Scientist: The site on HicA, the toxin of a bacterial toxin-antitoxin pair, mixes acidic side chains with hydrophobic patches. How does an antibody Fv cover it without leaving those carboxylates short of partners?

The target is: MSARKHRHTLETIFAHPVSTNLDWKAVEHLVEYLGFEIEITKNNHAKIKAEDGSEVVVILPHHGSAIQSKDEVMKLRHFLEAQGIAPDSFEK

The starting design is: VH: QVQLVQSGAEVKKPGASVKVSCKASGYTDDNLGIHWVRQAPGQGLEWMGYIYTDTGYTKYNEKFRGKATMTSDTSASTAYMELSSLRSDDTAVYYCARRLFPGSPLAYWGQGTTVTVSS VL: DIVMTQSPSTLSASVGDRVTITCKASQDIDDLLAWYQQKPGKAPKLLISDADDLESGVPSRFSGSGSGTEFTLTISSLQPDDFATYFCQQNTPKSRTFGQGTKLEIK

Predicted starting complex, target first:
Amino acid sequence: MSARKHRHTLETIFAHPVSTNLDWKAVEHLVEYLGFEIEITKNNHAKIKAEDGSEVVVILPHHGSAIQSKDEVMKLRHFLEAQGIAPDSFEK
Amino acid sequence: QVQLVQSGAEVKKPGASVKVSCKASGYTDDNLGIHWVRQAPGQGLEWMGYIYTDTGYTKYNEKFRGKATMTSDTSASTAYMELSSLRSDDTAVYYCARRLFPGSPLAYWGQGTTVTVSS
Amino acid sequence: DIVMTQSPSTLSASVGDRVTITCKASQDIDDLLAWYQQKPGKAPKLLISDADDLESGVPSRFSGSGSGTEFTLTISSLQPDDFATYFCQQNTPKSRTFGQGTKLEIK
């Protein structure tokens, strides 16, 4: 189920201690599921734009598929928090 | 319950413009935008874009850029879509719609507004 | 743009039949696929989200499956209320393209 998969990705983004093994492909799918746009720049940055026009830029890994930077994970977490998104956002 | 109520049917001549309204009623404390979808007679559905009514931020399907202009009146909980330089192939039913929650598809739909363009 | 291609365009069936409608995406959309039912003069009604998630109040005879580029809507035992036009929609944020529709007619 899409909601269960994306909840798992959110739990990883919101984990304590901060994860250094956050799969970018999973983040990309989550962001698109939320209705957010992604643009990958030539400098290997992901510009993520929410439906209200708010933006964040996350630096992507040069090697492998995982975001390993604590700072980049926290940038993503803070952006999602500002959008009202948390691991339980898909529960009723 | 959230309801989307659209303005009534319009008959226009080629070259005119039309402005369709979509008023949200009921509980609407989320910030999910209003989407516009058209359906020409006997045809399928085409997504035109959306407007985030709180900020006025818009995203257009490029096919409709320059033809459609989406605006909003936040105090009236109303989104608008204006079609300019109408042609006969702009004849269609125009729907407003919105998502239920982040990640959902368009779950709430207005009743549709028929726009007829004829000489 | 992601092109959504439905098949068949028209399907004739009888009450009690099992019917299947297919939707193909021109590129990978993961499971960001919705199914809608539309009756004449009415707005579309959301049936299925995320390829296989049945919406509240939709009869259990409806089901969806697929991921990536190929998706199906199945009605396990067709009822009179099910004769309508069905649309798939890809729900990726850059565009939200619909398939051309499948008209389900009584045989």

Colleague: Every structure and change in binding here comes from computation, not from laboratory measurement. HC and LC mark the binder's heavy and light chains, each numbered sequentially.

At the start, HC Arg99 and LC Arg96 form salt bridges with target Glu51, and HC Lys59 pairs with target Glu37. HC Tyr50, Tyr52 and Tyr57 lie along target Glu51 to Gly53, while LC Leu32 rests on the helix carrying target Glu32 and Tyr33.

Scientist: Is HC Y52R/G103W something I'd regret ordering?

Colleague: Probably; predicted binding is worse than the start's. HC Tyr52 originally rests against target Asp52, and HC Gly103 grazes target Tyr33 and Leu34. The variant can't be placed reliably, so its new contacts are unknown.

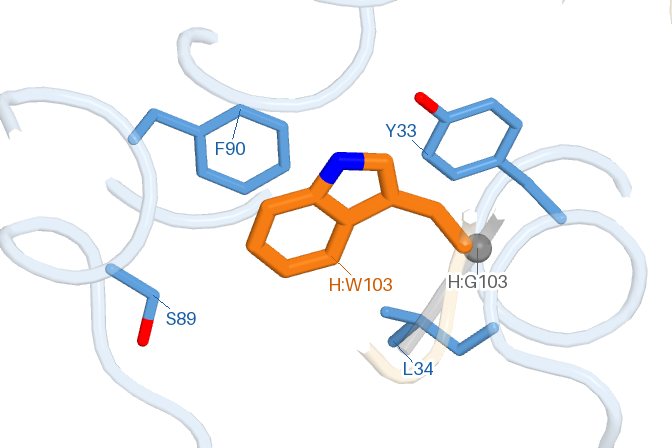
HC G103W is shown near target Tyr33, Leu34 and Phe90, with the old side chain gray, the new one orange and target residues blue. In every panel, a dashed line is a polar contact in that particular model; the text goes by what most predictions agree on, which may be fewer bonds.

Scientist: Predict the effect of HC T55S/F101R with LC L32I/R96L on complex formation.

Colleague: It's predicted to be disfavoured, with no dependable pose. LC Leu96 cannot keep arginine's salt bridge to target Glu51, which may matter, but the other changes also alter residues beside target Asp52, Tyr33 and Glu32.

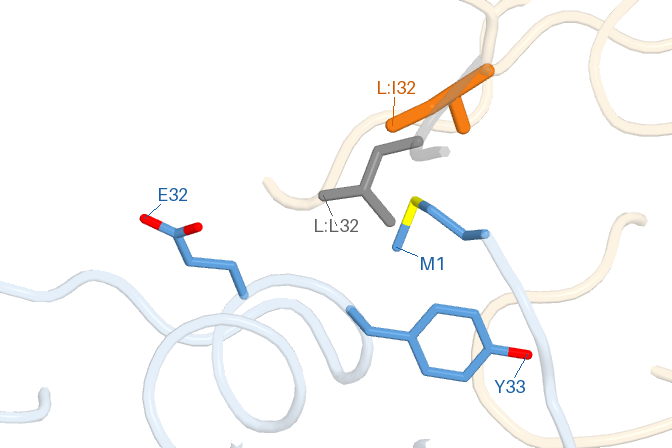
LC L32I is shown with target Met1, Glu32 and Tyr33.

Scientist: Would you keep LC D30Y or drop it?

Colleague: Keep it; predicted binding improves, making this the running best. This CDR-L1 position trades a salt bridge with target Lys5 for a hydrogen bond to target Glu28 and packing against His29. Neighbouring LC Asp31 also gains a hydrogen bond to that histidine. A neutral ring with a hydroxyl probably suits this glutamate-bearing helix better than another carboxylate does.

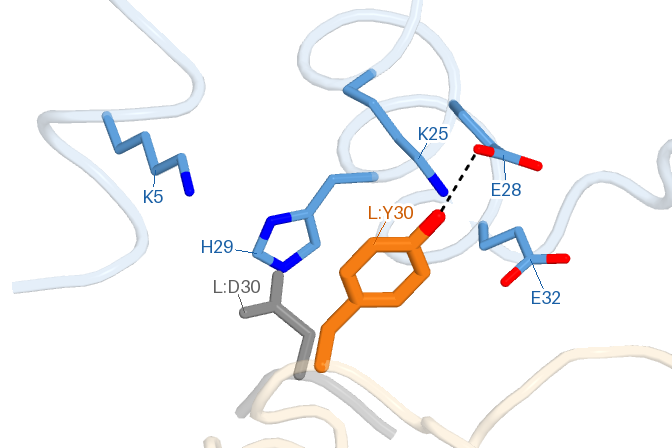
LC D30Y is shown with target Lys5, Glu28 and His29.

Scientist: Is HC Y50H likely to gain or lose affinity?

Colleague: It's predicted to lose a great deal. HC Tyr50, in CDR-H2, lies against target Glu51 and hydrogen-bonds to its backbone. The variant's placement is uncertain, but I infer that the shorter histidine can't supply both the reach and the packing.

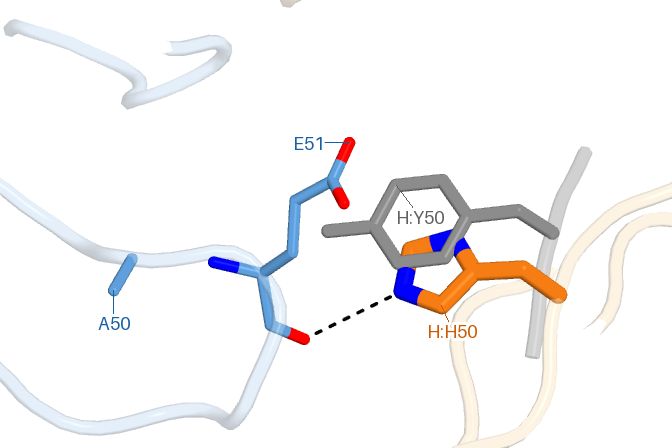
HC Y50H is shown with target Ala50 and Glu51.

Scientist: Would I regret ordering HC Y57R with LC D31Q?

Colleague: Probably; computed binding is far worse. In the running best, HC Tyr57 covers target Lys49, Asp52 and Gly53, while LC Asp31 hydrogen-bonds to target Ser2 and His29. Arginine might seem suited to an acidic loop, but no trustworthy arrangement emerges, and either change could be responsible.

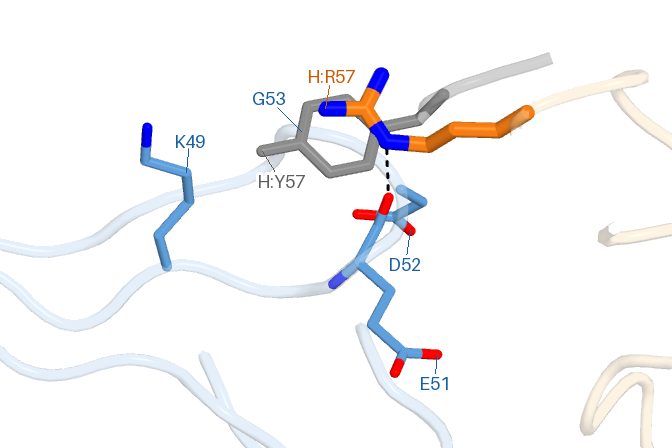
HC Y57R is shown with target Lys49, Asp52 and Gly53.

Scientist: What does HC L32Q/Y52A/T55I with LC D50F do to complex formation?

Colleague: It's predicted to be strongly disfavoured. Alanine removes the HC Tyr52 ring from target Glu51 and Asp52, and phenylalanine replaces a polar neighbour of target Ser2. HC Leu32 and Thr55 only brush that acidic loop beforehand. The new geometry is unresolved, and I can't divide the blame.

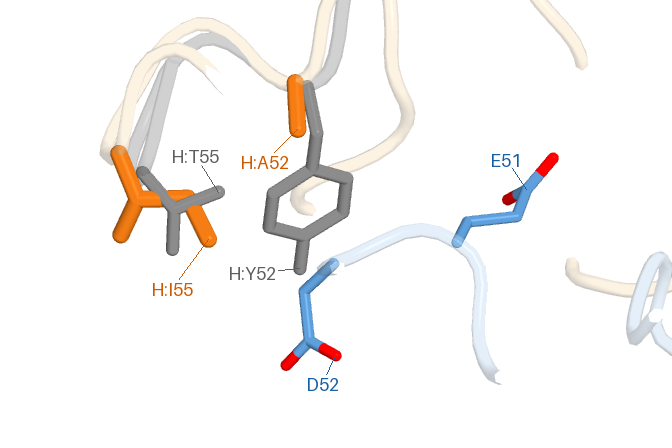
HC Y52A/T55I is overlaid on the earlier pose beside target Glu51 and Asp52.

Scientist: Keep or drop HC Y50I with LC L32K?

Colleague: Drop it; modelled binding suffers badly, and the complex has no clear arrangement. Isoleucine's side chain can't hydrogen-bond to the backbone of target Glu51. Lysine puts a charge where LC Leu32 lies against target Glu32 and Tyr33, so both sites may suffer.

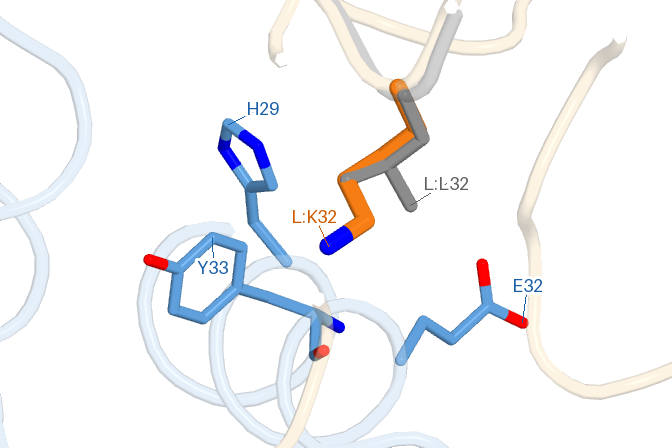
LC L32K is overlaid on the earlier pose beside target His29, Glu32 and Tyr33.

Scientist: Assess the affinity of HC Y50L/Y52E with LC L32F/R96G.

Colleague: A large loss is expected. This step strips target Glu51 of its partners HC Tyr50, HC Tyr52 and LC Arg96, and adds bulk beside the target helix. That plausibly explains it, though there's no reliable structure to check.

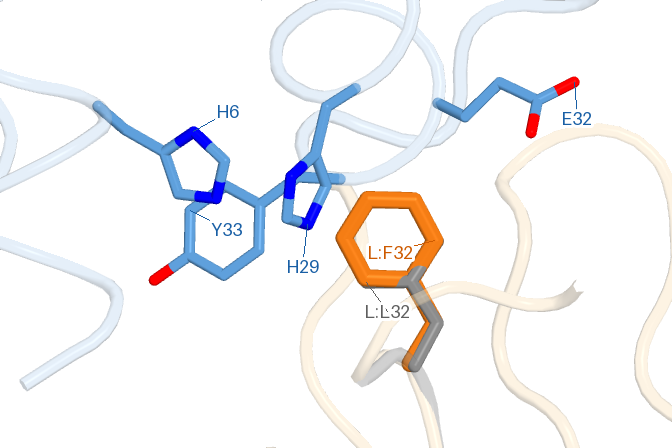
LC L32F is overlaid on the earlier pose beside target His29, Glu32 and Tyr33.

Scientist: Is HC P102L with LC K94P an order I'd regret?

Colleague: No, predicted binding improves, and both join the running best. HC Leu102 in CDR-H3 meets target Ile85, as proline does, and LC Pro94 in CDR-L3 retains lysine's packing against target Glu37. HC Lys59 loses its own packing there. Leucine may fit the hydrophobic patch better and proline may stiffen its loop, but the contacts don't explain the gain.

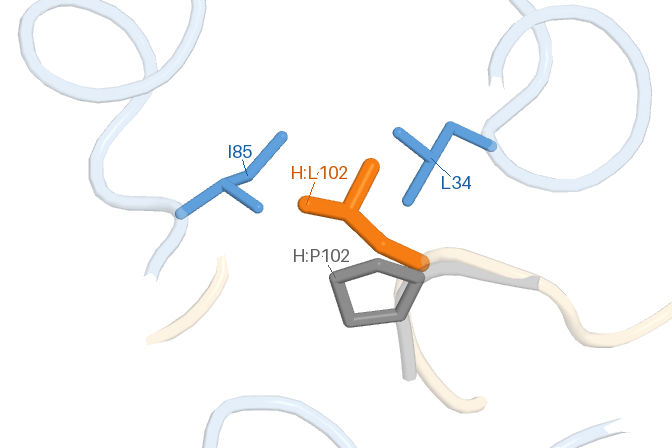
HC P102L is shown with target Leu34 and Ile85.

Scientist: Predict complex formation for HC T55N with LC L32I/P93G/R96L.

Colleague: It's predicted to be heavily disfavoured. HC Asn55 keeps threonine's hydrogen bond to the backbone of target Asp52, and LC Ile32 keeps the helix packing. LC Gly93 exchanges proline's packing across target Glu32 and Gly35 to Glu37 for a backbone hydrogen bond with Glu32.

LC Leu96 loses the salt bridge to target Glu51. HC Tyr52 also leaves that glutamate, HC Arg99 loses its bond to the backbone of target Leu34, and LC Asp50 leaves target Ser2. A looser hold around target Glu51 is one plausible cause.

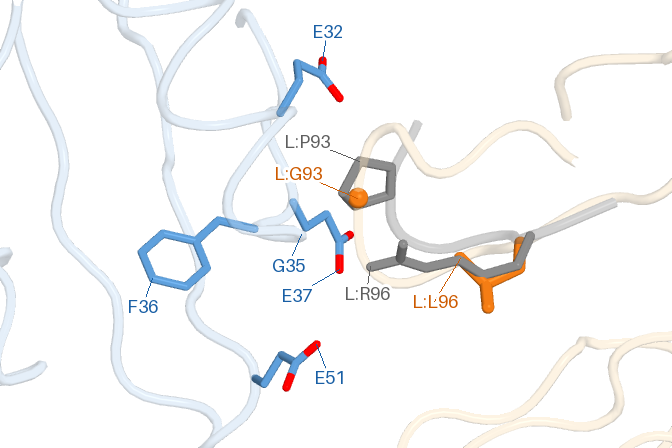
LC P93G/R96L is shown with target Glu32, Glu37 and Glu51.

Scientist: Would you keep HC L32D/L102Y with LC L32H/R96G?

Colleague: Drop it; predicted binding falls sharply, leaving the pose in doubt. Target Glu51 loses LC Arg96 and may be repelled by HC Asp32. The leucines against target Ile85 and the helix also give way to more polar rings.

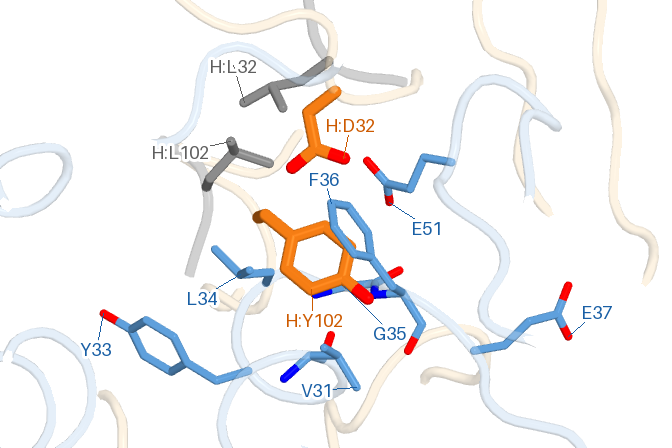
HC L32D/L102Y is overlaid on the earlier pose beside target Tyr33, Leu34 and Glu51.

Scientist: Does HC G103L with LC D52I/D53M/P93N gain or lose affinity?

Colleague: It's expected to lose heavily. The LC aspartates only skim the target's N-terminus, whereas LC Pro93 packs broadly around target Gly35. HC Leu103 might crowd target Tyr33 and Leu34, as might the earlier tryptophan, but neither change is tested alone or yields a credible pose.

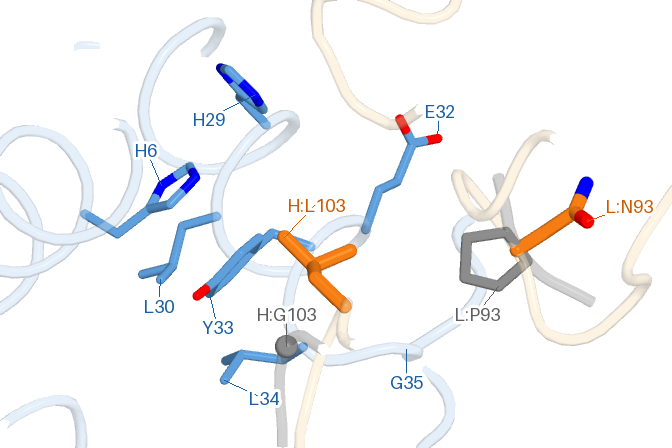
HC G103L and LC P93N are overlaid on the earlier pose beside target Glu32, Tyr33, Leu34 and Gly35.

Scientist: Would I regret HC F101R with LC P93G?

Colleague: Probably; computed binding is much worse. HC Phe101 has only a glancing contact with target Tyr33, while glycine removes the LC Pro93 packing and may loosen CDR-L3. The prediction is too uncertain to show what replaces those contacts.

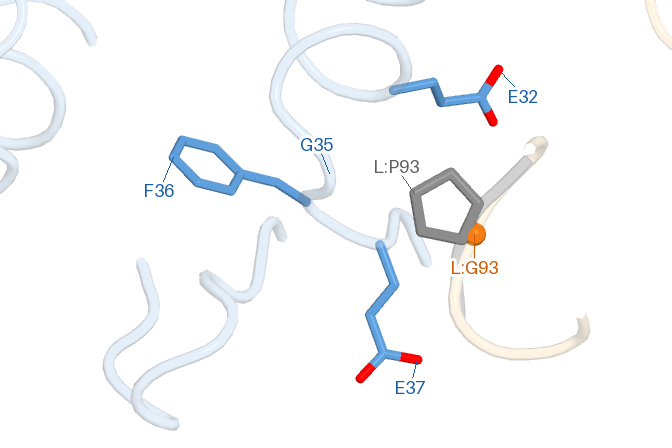
LC P93G is overlaid on the earlier pose beside target Glu32, Gly35, Phe36 and Glu37.

Scientist: How does HC D54G/T55N/F101R with LC P93G affect complex formation?

Colleague: It's predicted to be favoured, and the whole set enters the running best. LC Gly93 hydrogen-bonds through its backbone to target Glu32, and HC Asn55 preserves the bond to the backbone of target Asp52. Neither HC Gly54 nor HC Arg101 holds a lasting contact. Elsewhere, the HC Gly33 backbone gains a bond to target Glu51, LC Leu32 reaches target His29, and LC Thr92 meets target Glu32, though LC Asp50 leaves target Tyr33.

Only HC D54G/T55N separates this from the previous step, so that pair makes the difference in this background. Perhaps removing a negative charge near the acidic loop helps, or glycine lets CDR-H2 settle differently.

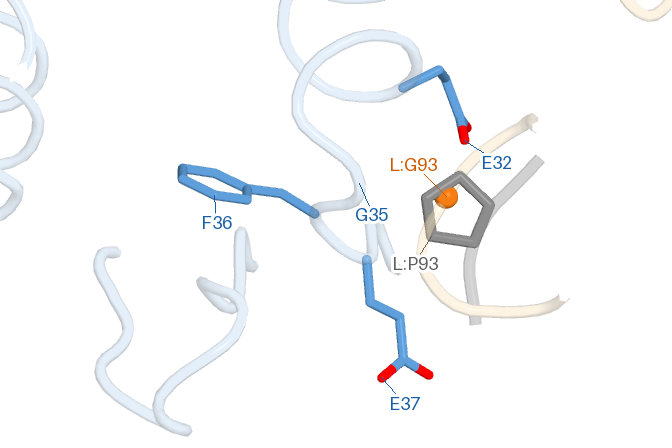
LC P93G is shown with target Glu32, Gly35, Phe36 and Glu37.

Scientist: Keep or drop HC Y52E?

Colleague: Drop it; predicted binding suffers. Glutamate still touches target Asp52 but loses tyrosine's packing against target Glu51, and the HC Gly33 hydrogen bond goes too. Charge repulsion may contribute, though losing the ring would also fit the variants carrying arginine or alanine here.

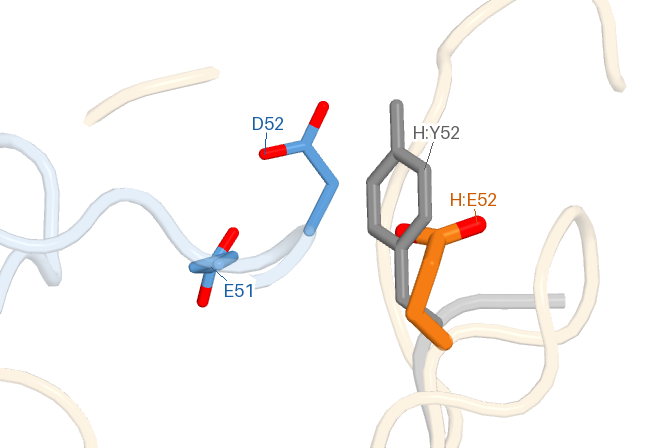
HC Y52E is shown with target Glu51 and Asp52.

Scientist: Assess HC N31R/Y52L/R99L with LC G93I for affinity.

Colleague: A steep loss is predicted, without a settled pose. HC Asn31 has no stable contact to lose, but replacing HC Arg99 removes its salt bridge to target Glu51 and its bond to the backbone of target Leu34. The HC Tyr52 ring goes too, and LC Ile93 may obstruct the backbone's approach to target Glu32.

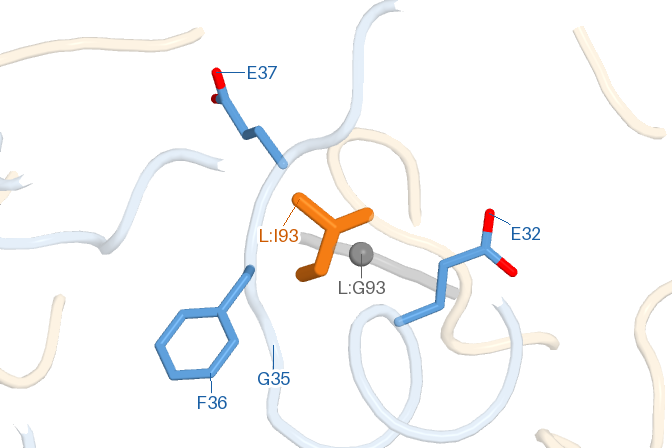
LC G93I is shown with target Glu32, Gly35, Phe36 and Glu37.

Scientist: Is LC D52S something I'd regret ordering?

Colleague: Not really; predicted binding is about the same, so the running best keeps its aspartate. Serine gives up a faint contact with target Met1, and LC Asp53 also leaves that residue, while LC Tyr30 gains packing against target Glu28. This edge of CDR-L2 seems to matter little.

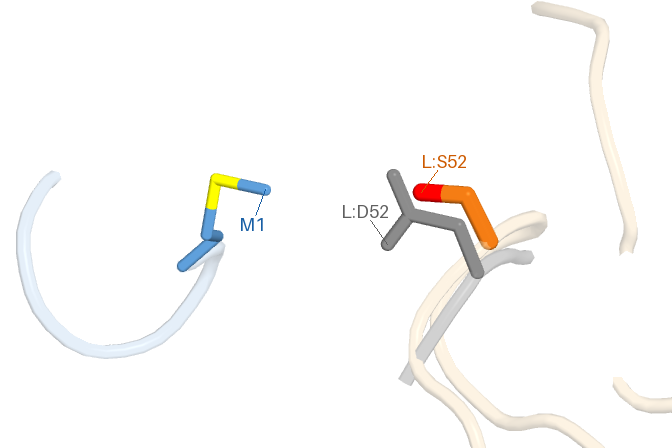
LC D52S is shown with target Met1.

Scientist: Which design comes out best overall?

Colleague: The one carrying HC D54G/T55N/F101R/P102L and LC D30Y/P93G/K94P. It has a confidently modelled interface and is predicted to bind far better than the start.

Its sequence is: VH: QVQLVQSGAEVKKPGASVKVSCKASGYTDDNLGIHWVRQAPGQGLEWMGYIYTGNGYTKYNEKFRGKATMTSDTSASTAYMELSSLRSDDTAVYYCARRLRLGSPLAYWGQGTTVTVSS VL: DIVMTQSPSTLSASVGDRVTITCKASQDIYDLLAWYQQKPGKAPKLLISDADDLESGVPSRFSGSGSGTEFTLTISSLQPDDFATYFCQQNTGPSRTFGQGTKLEIK

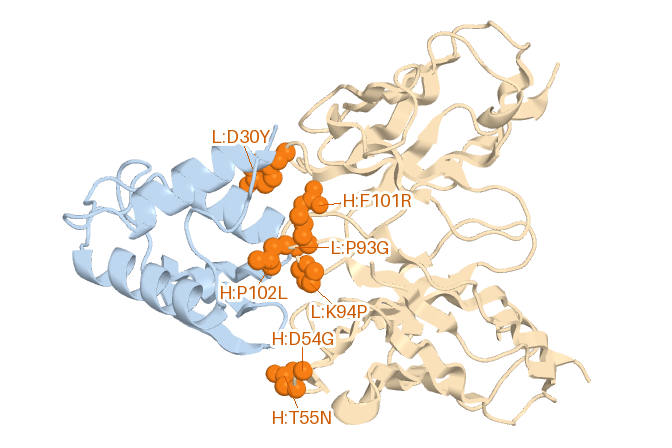
The final complex shows the target in pale blue and the binder in pale orange, with side chains that differ from the start as orange spheres.

Scientist: What does this target want from a binder?

Colleague: The predictions favour aromatic rings and hydrogen-bond donors around target Glu51 and Asp52: HC Tyr50, Tyr52 and Tyr57, supported by HC Asn55. They favour positive partners too, HC Arg99 for target Glu51 and HC Lys59 for target Glu37. LC Tyr30, Asp31 and Leu32 suit the helical face, and aliphatic HC Leu102 suits target Leu34, Ile85 and Phe90. LC Gly93 offers backbone bonding to target Glu32, but comes out ahead only alongside HC D54G/T55N/F101R.

They argue most directly against histidine at HC 50 and glutamate at HC 52. With less certainty, because the changes come in groups, they discourage bulk at HC 103 and replacing HC Arg99, LC Leu32 or LC Arg96, although the LC Arg96 salt bridge isn't among the final design's contacts.